# Minibinder variants against sirohydrochlorin cobaltochelatase

The target is sirohydrochlorin cobaltochelatase from a Candidatus Manganitrophaceae bacterium.

Target sequence: MTADKNALQNKDMTNALKSSNIIIVLAMHGTPPKDFPKTEHKELFEIRAALKHATNPSKALKARHDFLDKKMRLWPRTEKNDPFHFGSMALGHQLEKQSRFKVIVGFNEFCDPDLDKAIREAVGLADKKVLVTTPMMTRGGSHSKGDIPSAIAGVKKDFPKTDIIYAWPFPTSEIAGFLSAQIQVFL

Starting binder, the first reference: MRNDRLLEELLDKFKDFFDDVLDRIDDYGRKYGNPRGARELKRDAREVAELQKKAAYGIDDDDELREFVAGMVEFFKWFLDENLDELRDDRR

Computed backbone of the complex, before any changes:
Amino acid sequence: MTADKNALQNKDMTNALKSSNIIIVLAMHGTPPKDFPKTEHKELFEIRAALKHATNPSKALKARHDFLDKKMRLWPRTEKNDPFHFGSMALGHQLEKQSRFKVIVGFNEFCDPDLDKAIREAVGLADKKVLVTTPMMTRGGSHSKGDIPSAIAGVKKDFPKTDIIYAWPFPTSEIAGFLSAQIQVFL
Amino acid sequence: MRNDRLLEELLDKFKDFFDDVLDRIDDYGRKYGNPRGARELKRDAREVAELQKKAAYGIDDDDELREFVAGMVEFFKWFLDENLDELRDDRR
């Protein structure tokens, strides 16, 4: 009976070491929900453009931006109003099953959690390593080359001991192989 | 198609609500001894209200207009929640 107790304690220690090492962040684009109020949607994008170049932004404009941005990020998502969100979550679920690491889905725009929040949550759960990946497999896009690295750099400043690795770019030949296999299914 | 009488009616109701927003800001400025902070916060509130009213005049659908004016009210409820207690902390 003592040996069974020791075996359970040893298994728990081994599982803790294996399960605590790596968290994956799946970085997705995000999309506005199709039923977001139209004028507020237009207003948000106009204010974002105005604030992008402001040296000393109006407190009023920033307040309006923060409200609308939060309203959009927290807007309830359904298959009808944001099928991309549900596709993103389904991809994250499959990645978790196949990699056997916990996956947190984060969104660059329009949906909560944003990339900064998702990466920070992952750092809080990870022991030492966070892997950030994206289905944006083609090189040259602003999301994969700009937005994701910027979010990683921002979190690294606050958590220098965590190894936050961007698992990108993809080999072009492997992307083509995946697409070719899909084409064969439809022949 | 927008009914111009509806627009006037909704903006008149919003004006009544907005006057109460300004009164709440003044009350808290007095409560916390921060009349300058209250004047600045009212200026910010008026700036947003003018932007929202301008946007409302551009809406040509009655249902969208009702939704937008409801959103104007929701913004200022949030605005008060976010800013009134800062009048105490911003005093110095």

All structures and binding effects described here are computed, not measured.

## E67S/G71F/F75W

Under E67S/G71F/F75W, binding to the target is predicted to be far worse, so the starting design remains the reference. All three positions lie on the binder's helix 3. In the reference, Glu67 rests on target Pro37, Gly71 makes only slight contact with Glu40 and Arg64, and Phe75 sits against Ala63, Arg64 and Phe67. The model cannot place the variant reliably, so its new contacts are unknown. Two larger aromatic side chains may crowd this face, though the swaps are not separated.

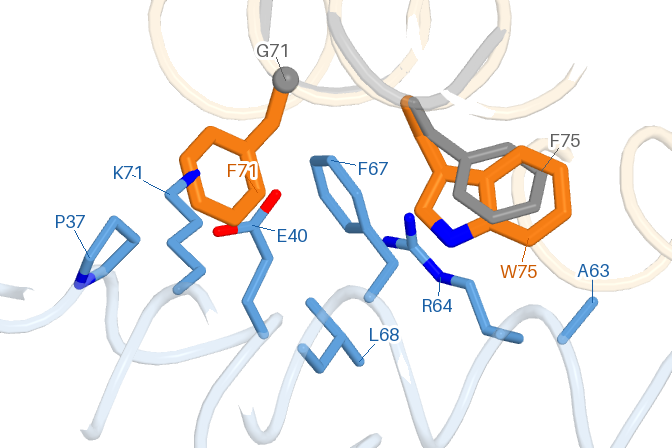
Close-up of F75W and G71F laid onto the earlier design's pose, with the old side chains gray, the new ones orange and target residues including Ala63, Arg64 and Phe67 blue. Here and below, any dashes link polar atoms that lie close in one sampled model; the text goes by what most predictions agree on, which may be fewer bonds.

## E47S/I59M

Here's my read on E47S/I59M: probably a large loss in affinity, and the reference stands. Glu47, on binder helix 2, hydrogen-bonds to target Ser58 and lies against Ala60. Ile59, in the loop before helix 3, touches Thr39. No trustworthy placement emerges for the variant. Serine is shorter than glutamate and uncharged, so it may fail to replace the contact with Ser58, but I59M could equally be responsible.

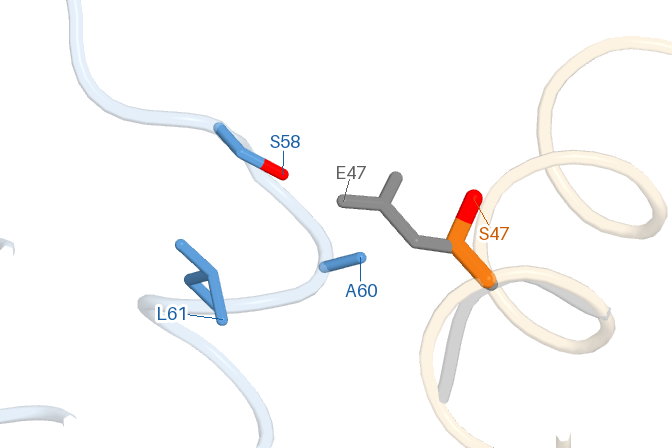
Close-up of E47S laid onto the earlier design's pose, with target Ser58, Ala60 and Leu61.

## Q52Y/W78D

Annotation for the binder: Q52Y/W78D is predicted to make it bind the target much worse. The reference is unchanged. Gln52 on helix 2 lies against target Arg64, while Trp78 on helix 3 covers Ala63 and Phe67. The model gives no dependable position for either new side chain. Asp78 would put a charge where a large aromatic ring met apolar residues, a likely contributor to the loss; the part played by Tyr52 is unclear.

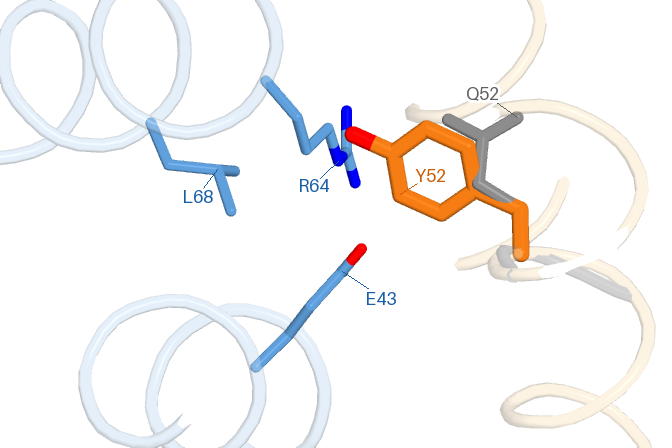
Close-up of Q52Y laid onto the earlier design's pose, with target Glu43, Arg64 and Leu68.

## V48E/F68Y/F79Q

Against the target, the V48E/F68Y/F79Q variant is predicted to perform far worse than the reference, which is kept. Val48 on helix 2 contacts target Ala60 and Arg64. On helix 3, Phe68 covers Thr39 and Glu40, and Phe79 sits against Ala63. The variant's pose is too uncertain to read. V48E and F79Q both bring polar groups to places beside alanine, which probably costs apolar contact. F68Y is the mildest of the three changes, adding one hydroxyl to the ring.

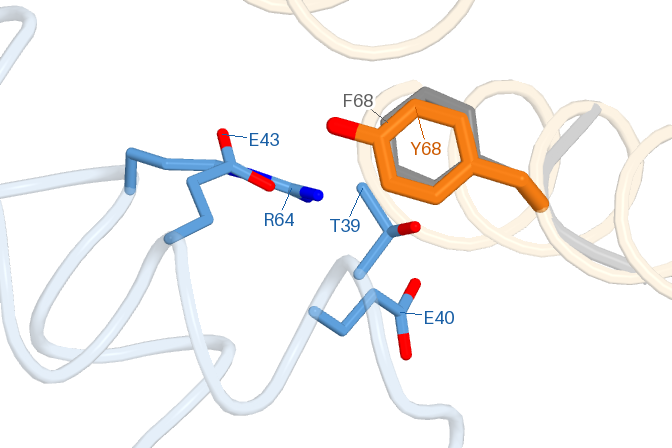
Close-up of F68Y laid onto the earlier design's pose, with target Thr39, Glu40, Glu43 and Arg64.

## V48W/F79S

Binding after V48W/F79S is predicted to be far weaker, and the reference does not change. The same two apolar contacts are altered: Val48 with target Ala60 and Arg64, and Phe79 with Ala63. Again the model does not settle on a binding position. Tryptophan is much bulkier than valine, and serine much smaller than phenylalanine, so one site may be overfilled and the other left empty. The pair does not show which matters more.

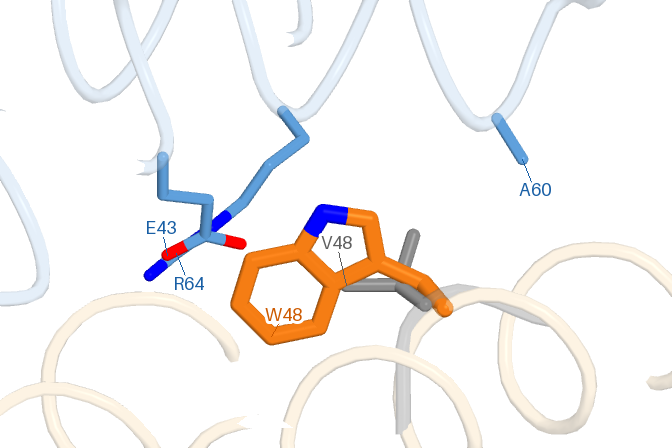
Close-up of V48W laid onto the earlier design's pose, with target Glu43, Ala60 and Arg64.

## E47W/F68N

In the E47W/F68N variant, predicted recognition of the target is much poorer, leaving the reference in place. Glu47 supplies the hydrogen bond to target Ser58 and also touches Ala60; Phe68 lies over Thr39 and Glu40. What replaces these contacts cannot be said, because the predicted complex is unreliable. Trp47 loses the carboxylate and Asn68 loses the aromatic ring, so both original interactions are probably compromised.

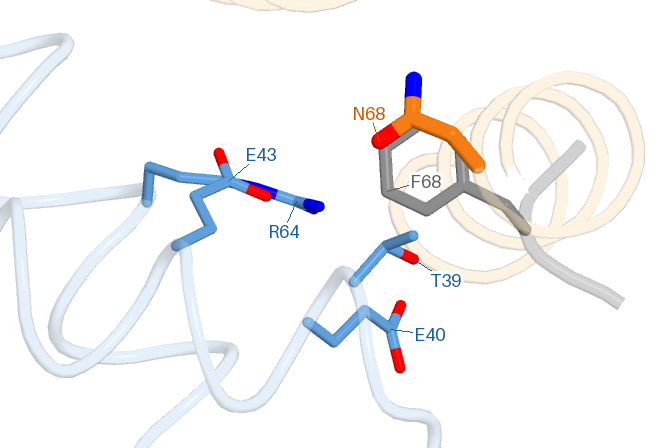
Close-up of F68N, with target Thr39, Glu40, Glu43 and Arg64.

## F68H/W78F

Under F68H/W78F, binding to the target is predicted to be far worse; the reference carries on. Both residues are on helix 3, with Phe68 against target Thr39 and Glu40 and Trp78 against Ala63 and Phe67. Both swaps keep an aromatic ring, yet the modelled pose is not credible enough to show contacts. Histidine is smaller and more polar than phenylalanine and may cover Thr39 less well. Phe78 is smaller than tryptophan, and its share of the loss is unresolved.

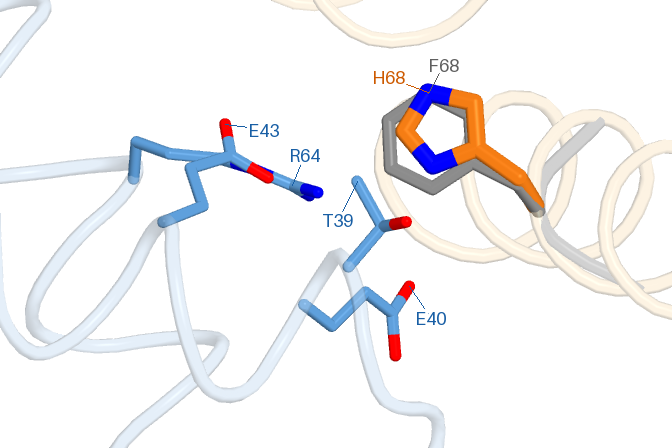
Close-up of F68H laid onto the earlier design's pose, with target Thr39, Glu40, Glu43 and Arg64.

## V48F/I59L/F75V

Here's my read on V48F/I59L/F75V: probably a large loss in affinity, with no change of reference. Val48 contacts target Ala60 and Arg64, Ile59 contacts Thr39, and Phe75 contacts Ala63, Arg64 and Phe67. The model offers no firm placement of the variant. Every swap exchanges one apolar side chain for another, so size and shape, rather than polarity, are the likelier problem. Which position dominates is unknown.

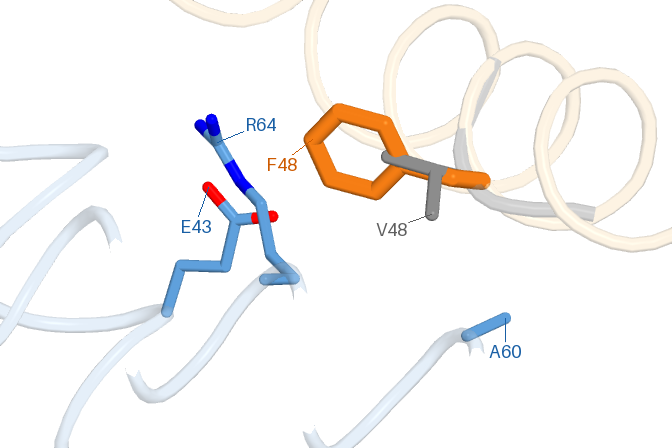
Close-up of V48F laid onto the earlier design's pose, with target Glu43, Ala60 and Arg64.

## A55L/F68Y/W78Y

Annotation for the binder: A55L/F68Y/W78Y is predicted to make it bind the target better, and this variant becomes the reference. Ala55, on helix 2, had only slight contact with target Thr39; Leu55 now lies against Lys42 and Glu43. Tyr68 keeps the contacts with Thr39 and Glu40, and adds contact and a hydrogen bond with Glu43. Tyr78 retains Phe67 but gives up Ala63. Elsewhere, binder Leu51 gains Ile47 and Phe79 gains Ala60, while Glu47 loses Ala60 and Gln52 loses Arg64. The added apolar surface and the tyrosine hydroxyl plausibly help, but the swaps arrive together. Since F68Y also appeared in the failed V48E/F68Y/F79Q design, its companions there are the likelier culprits.

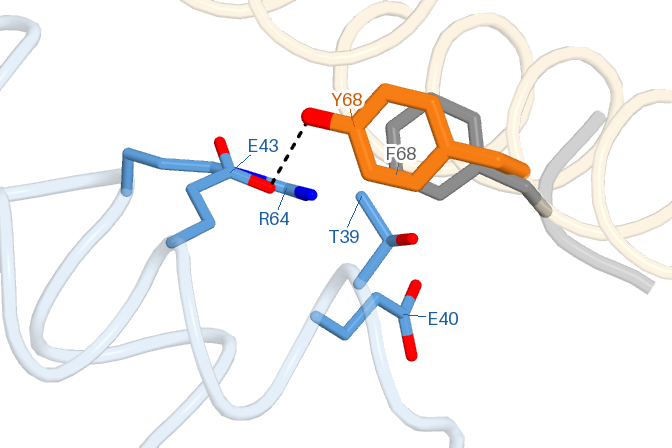
Close-up of F68Y, with target Thr39, Glu40, Glu43 and Arg64.

## K54R/N83Y

Against the target, the K54R/N83Y variant is predicted to perform better than the reference, and it takes over that role. Lys54 on helix 2 had no lasting target contact; Arg54 forms a salt bridge with target Glu46. Asn83 on helix 3 only grazed Lys59, whereas Tyr83 sits against Lys59 and Ala63. Glu74 also gains contact with Phe67, while Glu67 loses Pro37. Opposite charges at one site and a larger aromatic surface at the other probably both contribute, though neither is tested alone.

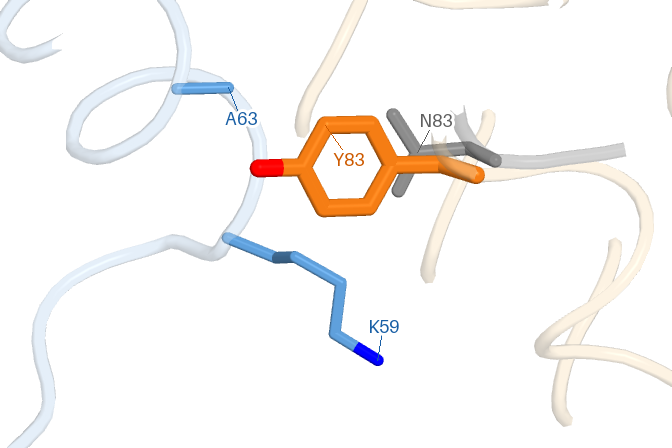
Close-up of N83Y, with target Lys59 and Ala63.

## E74D/Y78F/F79M

Binding after E74D/Y78F/F79M is predicted to be weaker, so the K54R/N83Y design stays as reference. All three positions are on helix 3. Asp74 keeps only a trace of Glu74's contact with target Phe67, and Met79 has slight contact with Ala60 where Phe79 covered Ala60 and Ala63. Phe78 still meets Phe67, as Tyr78 did. Tyr83 also loses Lys59. The shorter acid and the loss of an aromatic ring may together thin out this contact area.

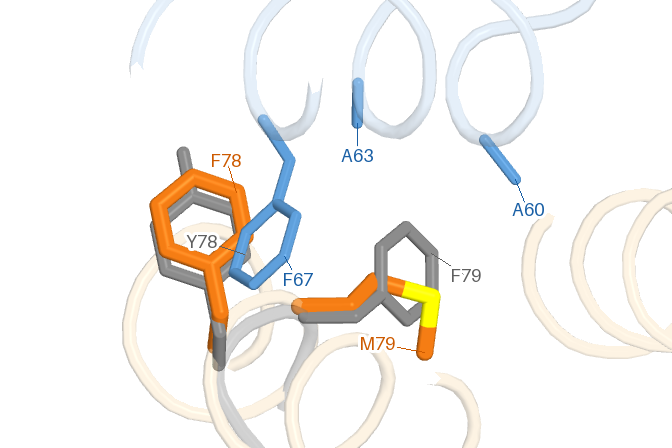
Close-up of Y78F and F79M, with target Ala60, Ala63 and Phe67.

## E74I/F79M

In the E74I/F79M variant, predicted recognition of the target is essentially intact: about the same as the reference, which is retained. Ile74 has little contact with target Phe67, and Met79 again only skims Ala60. Gln52 gains a hydrogen bond to Glu43, which may offset some of the lost contact. With F79M present here too, that swap alone is unlikely to account for the weaker prediction of E74D/Y78F/F79M.

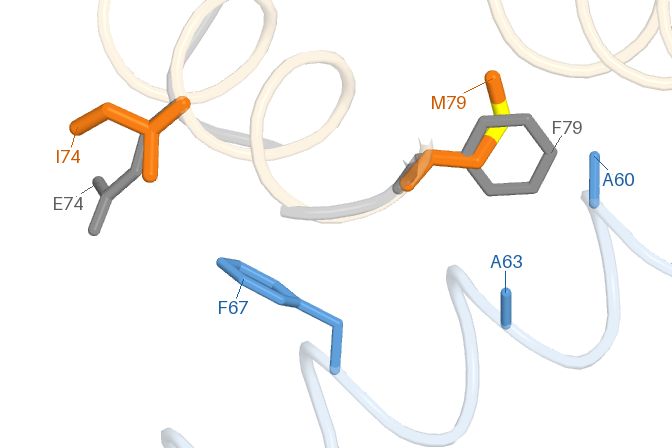
Close-up of F79M and E74I, with target Ala60, Ala63 and Phe67.

## E64R/Y68D

Under E64R/Y68D, binding to the target is predicted to be far worse, and the reference holds. Glu64, near the start of helix 3, hydrogen-bonds to target Thr39; Arg64 of the binder has just a weak contact with Lys38. Asp68 keeps slight contact with Thr39 but loses Tyr68's contact with Glu40 and its hydrogen bond to Glu43. A new contact between Glu47 and Leu61 does not compensate. Each swap places like charges near one another, arginine by Lys38 and aspartate by Glu40 and Glu43, a probable reason for the loss.

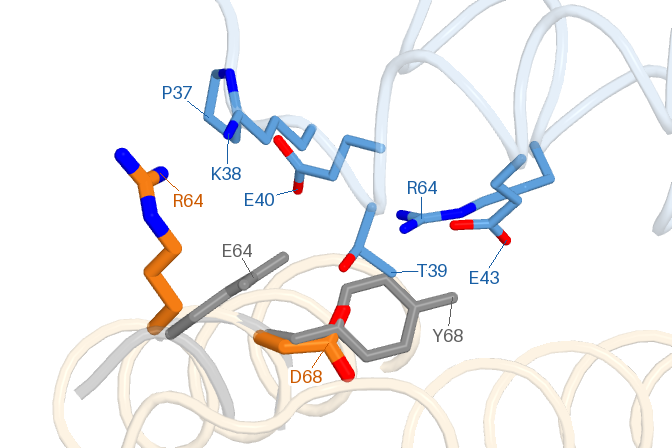
Close-up of Y68D and E64R, with target Lys38, Thr39, Glu40 and Glu43 among the residues drawn.

## I59F/E74Q

Here's my read on I59F/E74Q: probably a large loss in affinity, and the reference is not replaced. Phe59 still touches target Thr39, as Ile59 did, but Gln74 has no stable contact where Glu74 met Phe67. Glu64 loses its hydrogen bond to Thr39, while Leu51 gains contact with Glu43 and Gln52 a hydrogen bond to it. E74I also lost most of the Phe67 contact at little predicted cost, so the bulkier Phe59 is the stronger suspect, though not an isolated one.

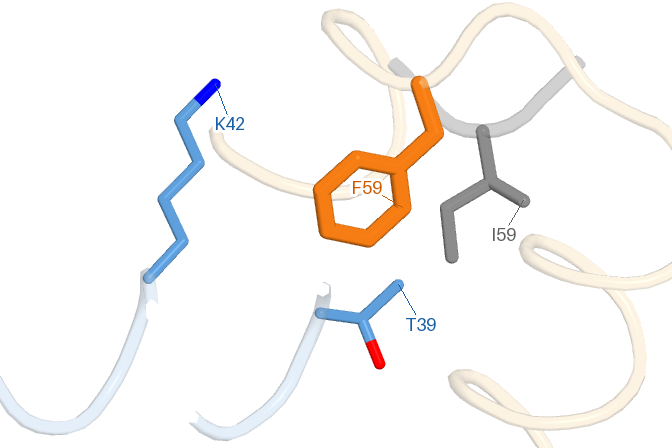
Close-up of I59F, with target Thr39 and Lys42.

## Q52M/Y68N/F75L

Annotation for the binder: Q52M/Y68N/F75L is predicted to make it bind the target much worse. The reference persists. Gln52 has only minor contact with target Glu43 and Arg64, but Tyr68 covers Thr39 and Glu40 and hydrogen-bonds to Glu43, and Phe75 covers Ala63, Arg64 and Phe67. No pose is predicted with confidence. Two aromatic rings disappear at once from well-used positions, which probably outweighs anything at position 52.

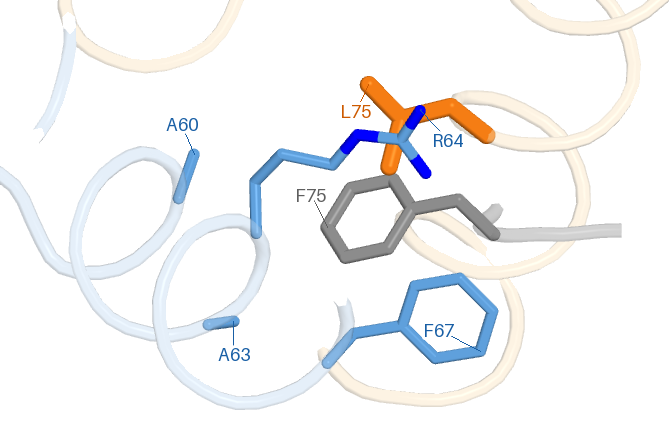
Close-up of F75L, with target Ala60, Ala63, Arg64 and Phe67.

## L41V/E47D/L51S

Against the target, the L41V/E47D/L51S variant is predicted to perform far worse than the reference, which survives. These positions are all on helix 2. Leu41 has slight contact with target Lys59, Glu47 hydrogen-bonds to Ser58, and Leu51 rests on Ile47. The variant's contacts cannot be assigned with any assurance. Ser51 swaps an apolar side chain for a small polar one opposite isoleucine, a plausible cost. Asp47 keeps the charge but is shorter; its effect is not separable.

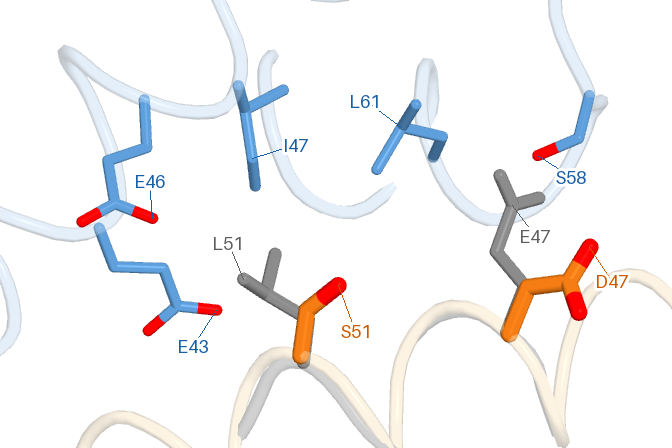
Close-up of L51S and E47D laid onto the earlier design's pose, with target Glu43, Glu46, Ile47, Ser58 and Leu61.

## D44P/R54K

Binding after D44P/R54K is predicted to be weaker, so the reference remains. Asp44 on helix 2 contacts target Ser58 and Ala60, and its side chain hydrogen-bonds to the backbone of Lys59; Pro44 keeps only Ala60. Lys54 has the same charge as Arg54 but no longer holds Glu46. Glu47 also loses its hydrogen bond to Ser58, and Val48 loses Leu61, while Glu67 regains Pro37. Proline fits poorly within helices and cannot replace aspartate's hydrogen bond, so it probably contributes.

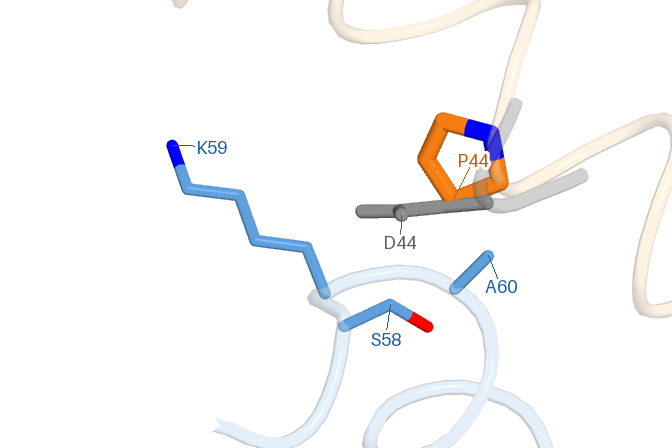
Close-up of D44P, with target Ser58, Lys59 and Ala60.

## L41M/F76W

In the L41M/F76W variant, predicted recognition of the target is better, and the design becomes the reference. The contacts do not explain why. Met41 loses Leu41's slight touch on target Lys59, and residue 76 on helix 3 has no steady target contact before or after. Glu64 gains contact with Lys38, but Asp44 loses its hydrogen bond to the Lys59 backbone and its contact with Ala60, and Glu47 loses its hydrogen bond to Ser58.

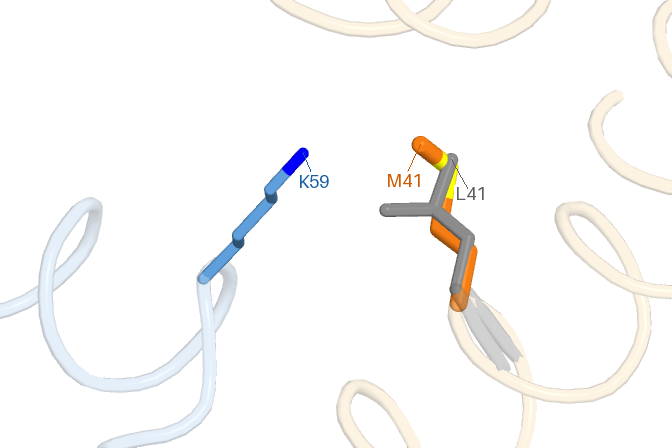
Close-up of L41M, with target Lys59.

## The final design

The last reference is the best design overall, predicted to bind far better than the start. It carries L41M/K54R/A55L/F68Y/F76W/W78Y/N83Y.

Final binder: MRNDRLLEELLDKFKDFFDDVLDRIDDYGRKYGNPRGAREMKRDAREVAELQKRLAYGIDDDDELREYVAGMVEFWKYFLDEYLDELRDDRR

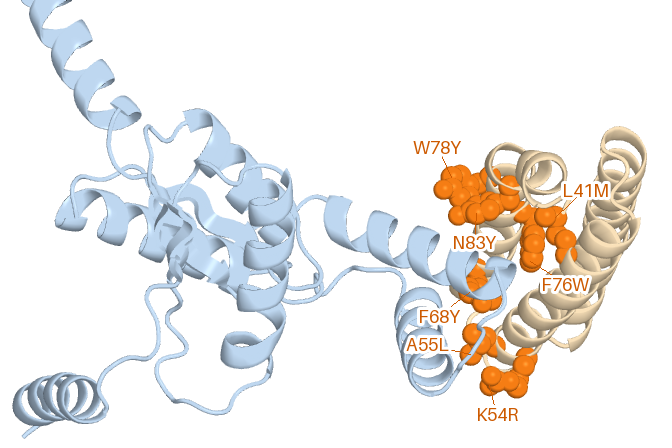
The whole final complex, with the target pale blue, the binder pale orange and the side chains that differ from the start shown as orange spheres.

## What this target wants from a binder

The predictions favor two binder helices with an apolar core and charged or hydrogen-bonding residues around it. Whether any design binds in reality is unknown.

At the core, Phe75 meets target Ala63, Arg64 and Phe67. Tryptophan, valine and leucine there all belong to much poorer designs, so phenylalanine is the safest choice. Val48 sits by Ala60, Leu61 and Arg64; glutamate, tryptophan and phenylalanine fare no better in its place. Ile59 touches Thr39, and methionine, leucine and phenylalanine all accompany large losses. Every one of these tests included other swaps, so the preferences are likely rather than proven.

Position 68 favors tyrosine, which covers Thr39 and Glu40 and hydrogen-bonds to Glu43; histidine, asparagine and aspartate appear only in far weaker designs. Position 78 suits tyrosine against Phe67, and aspartate is best avoided. Position 79 favors an apolar side chain: phenylalanine is kept, methionine can be tolerated, and serine and glutamine coincide with large losses. Leucines at 51 and 55 meet Ile47 and the Lys42/Glu43 pair, and Tyr83 covers Ala63.

Around the core, charge should complement the target. Arg54 pairs with Glu46, Glu64 with Lys38, and Glu86 and Asp90 with Lys59. Avoid positive charge at 64, negative charge at 68 and proline at 44. Glu47 is worth keeping, since serine, tryptophan and aspartate all accompany large losses, yet its hydrogen bond to Ser58 is absent from the final design. Position 74 looks more forgiving, as isoleucine shows. The benefit of L41M/F76W remains unexplained, a reminder that direct contacts do not account for every predicted gain.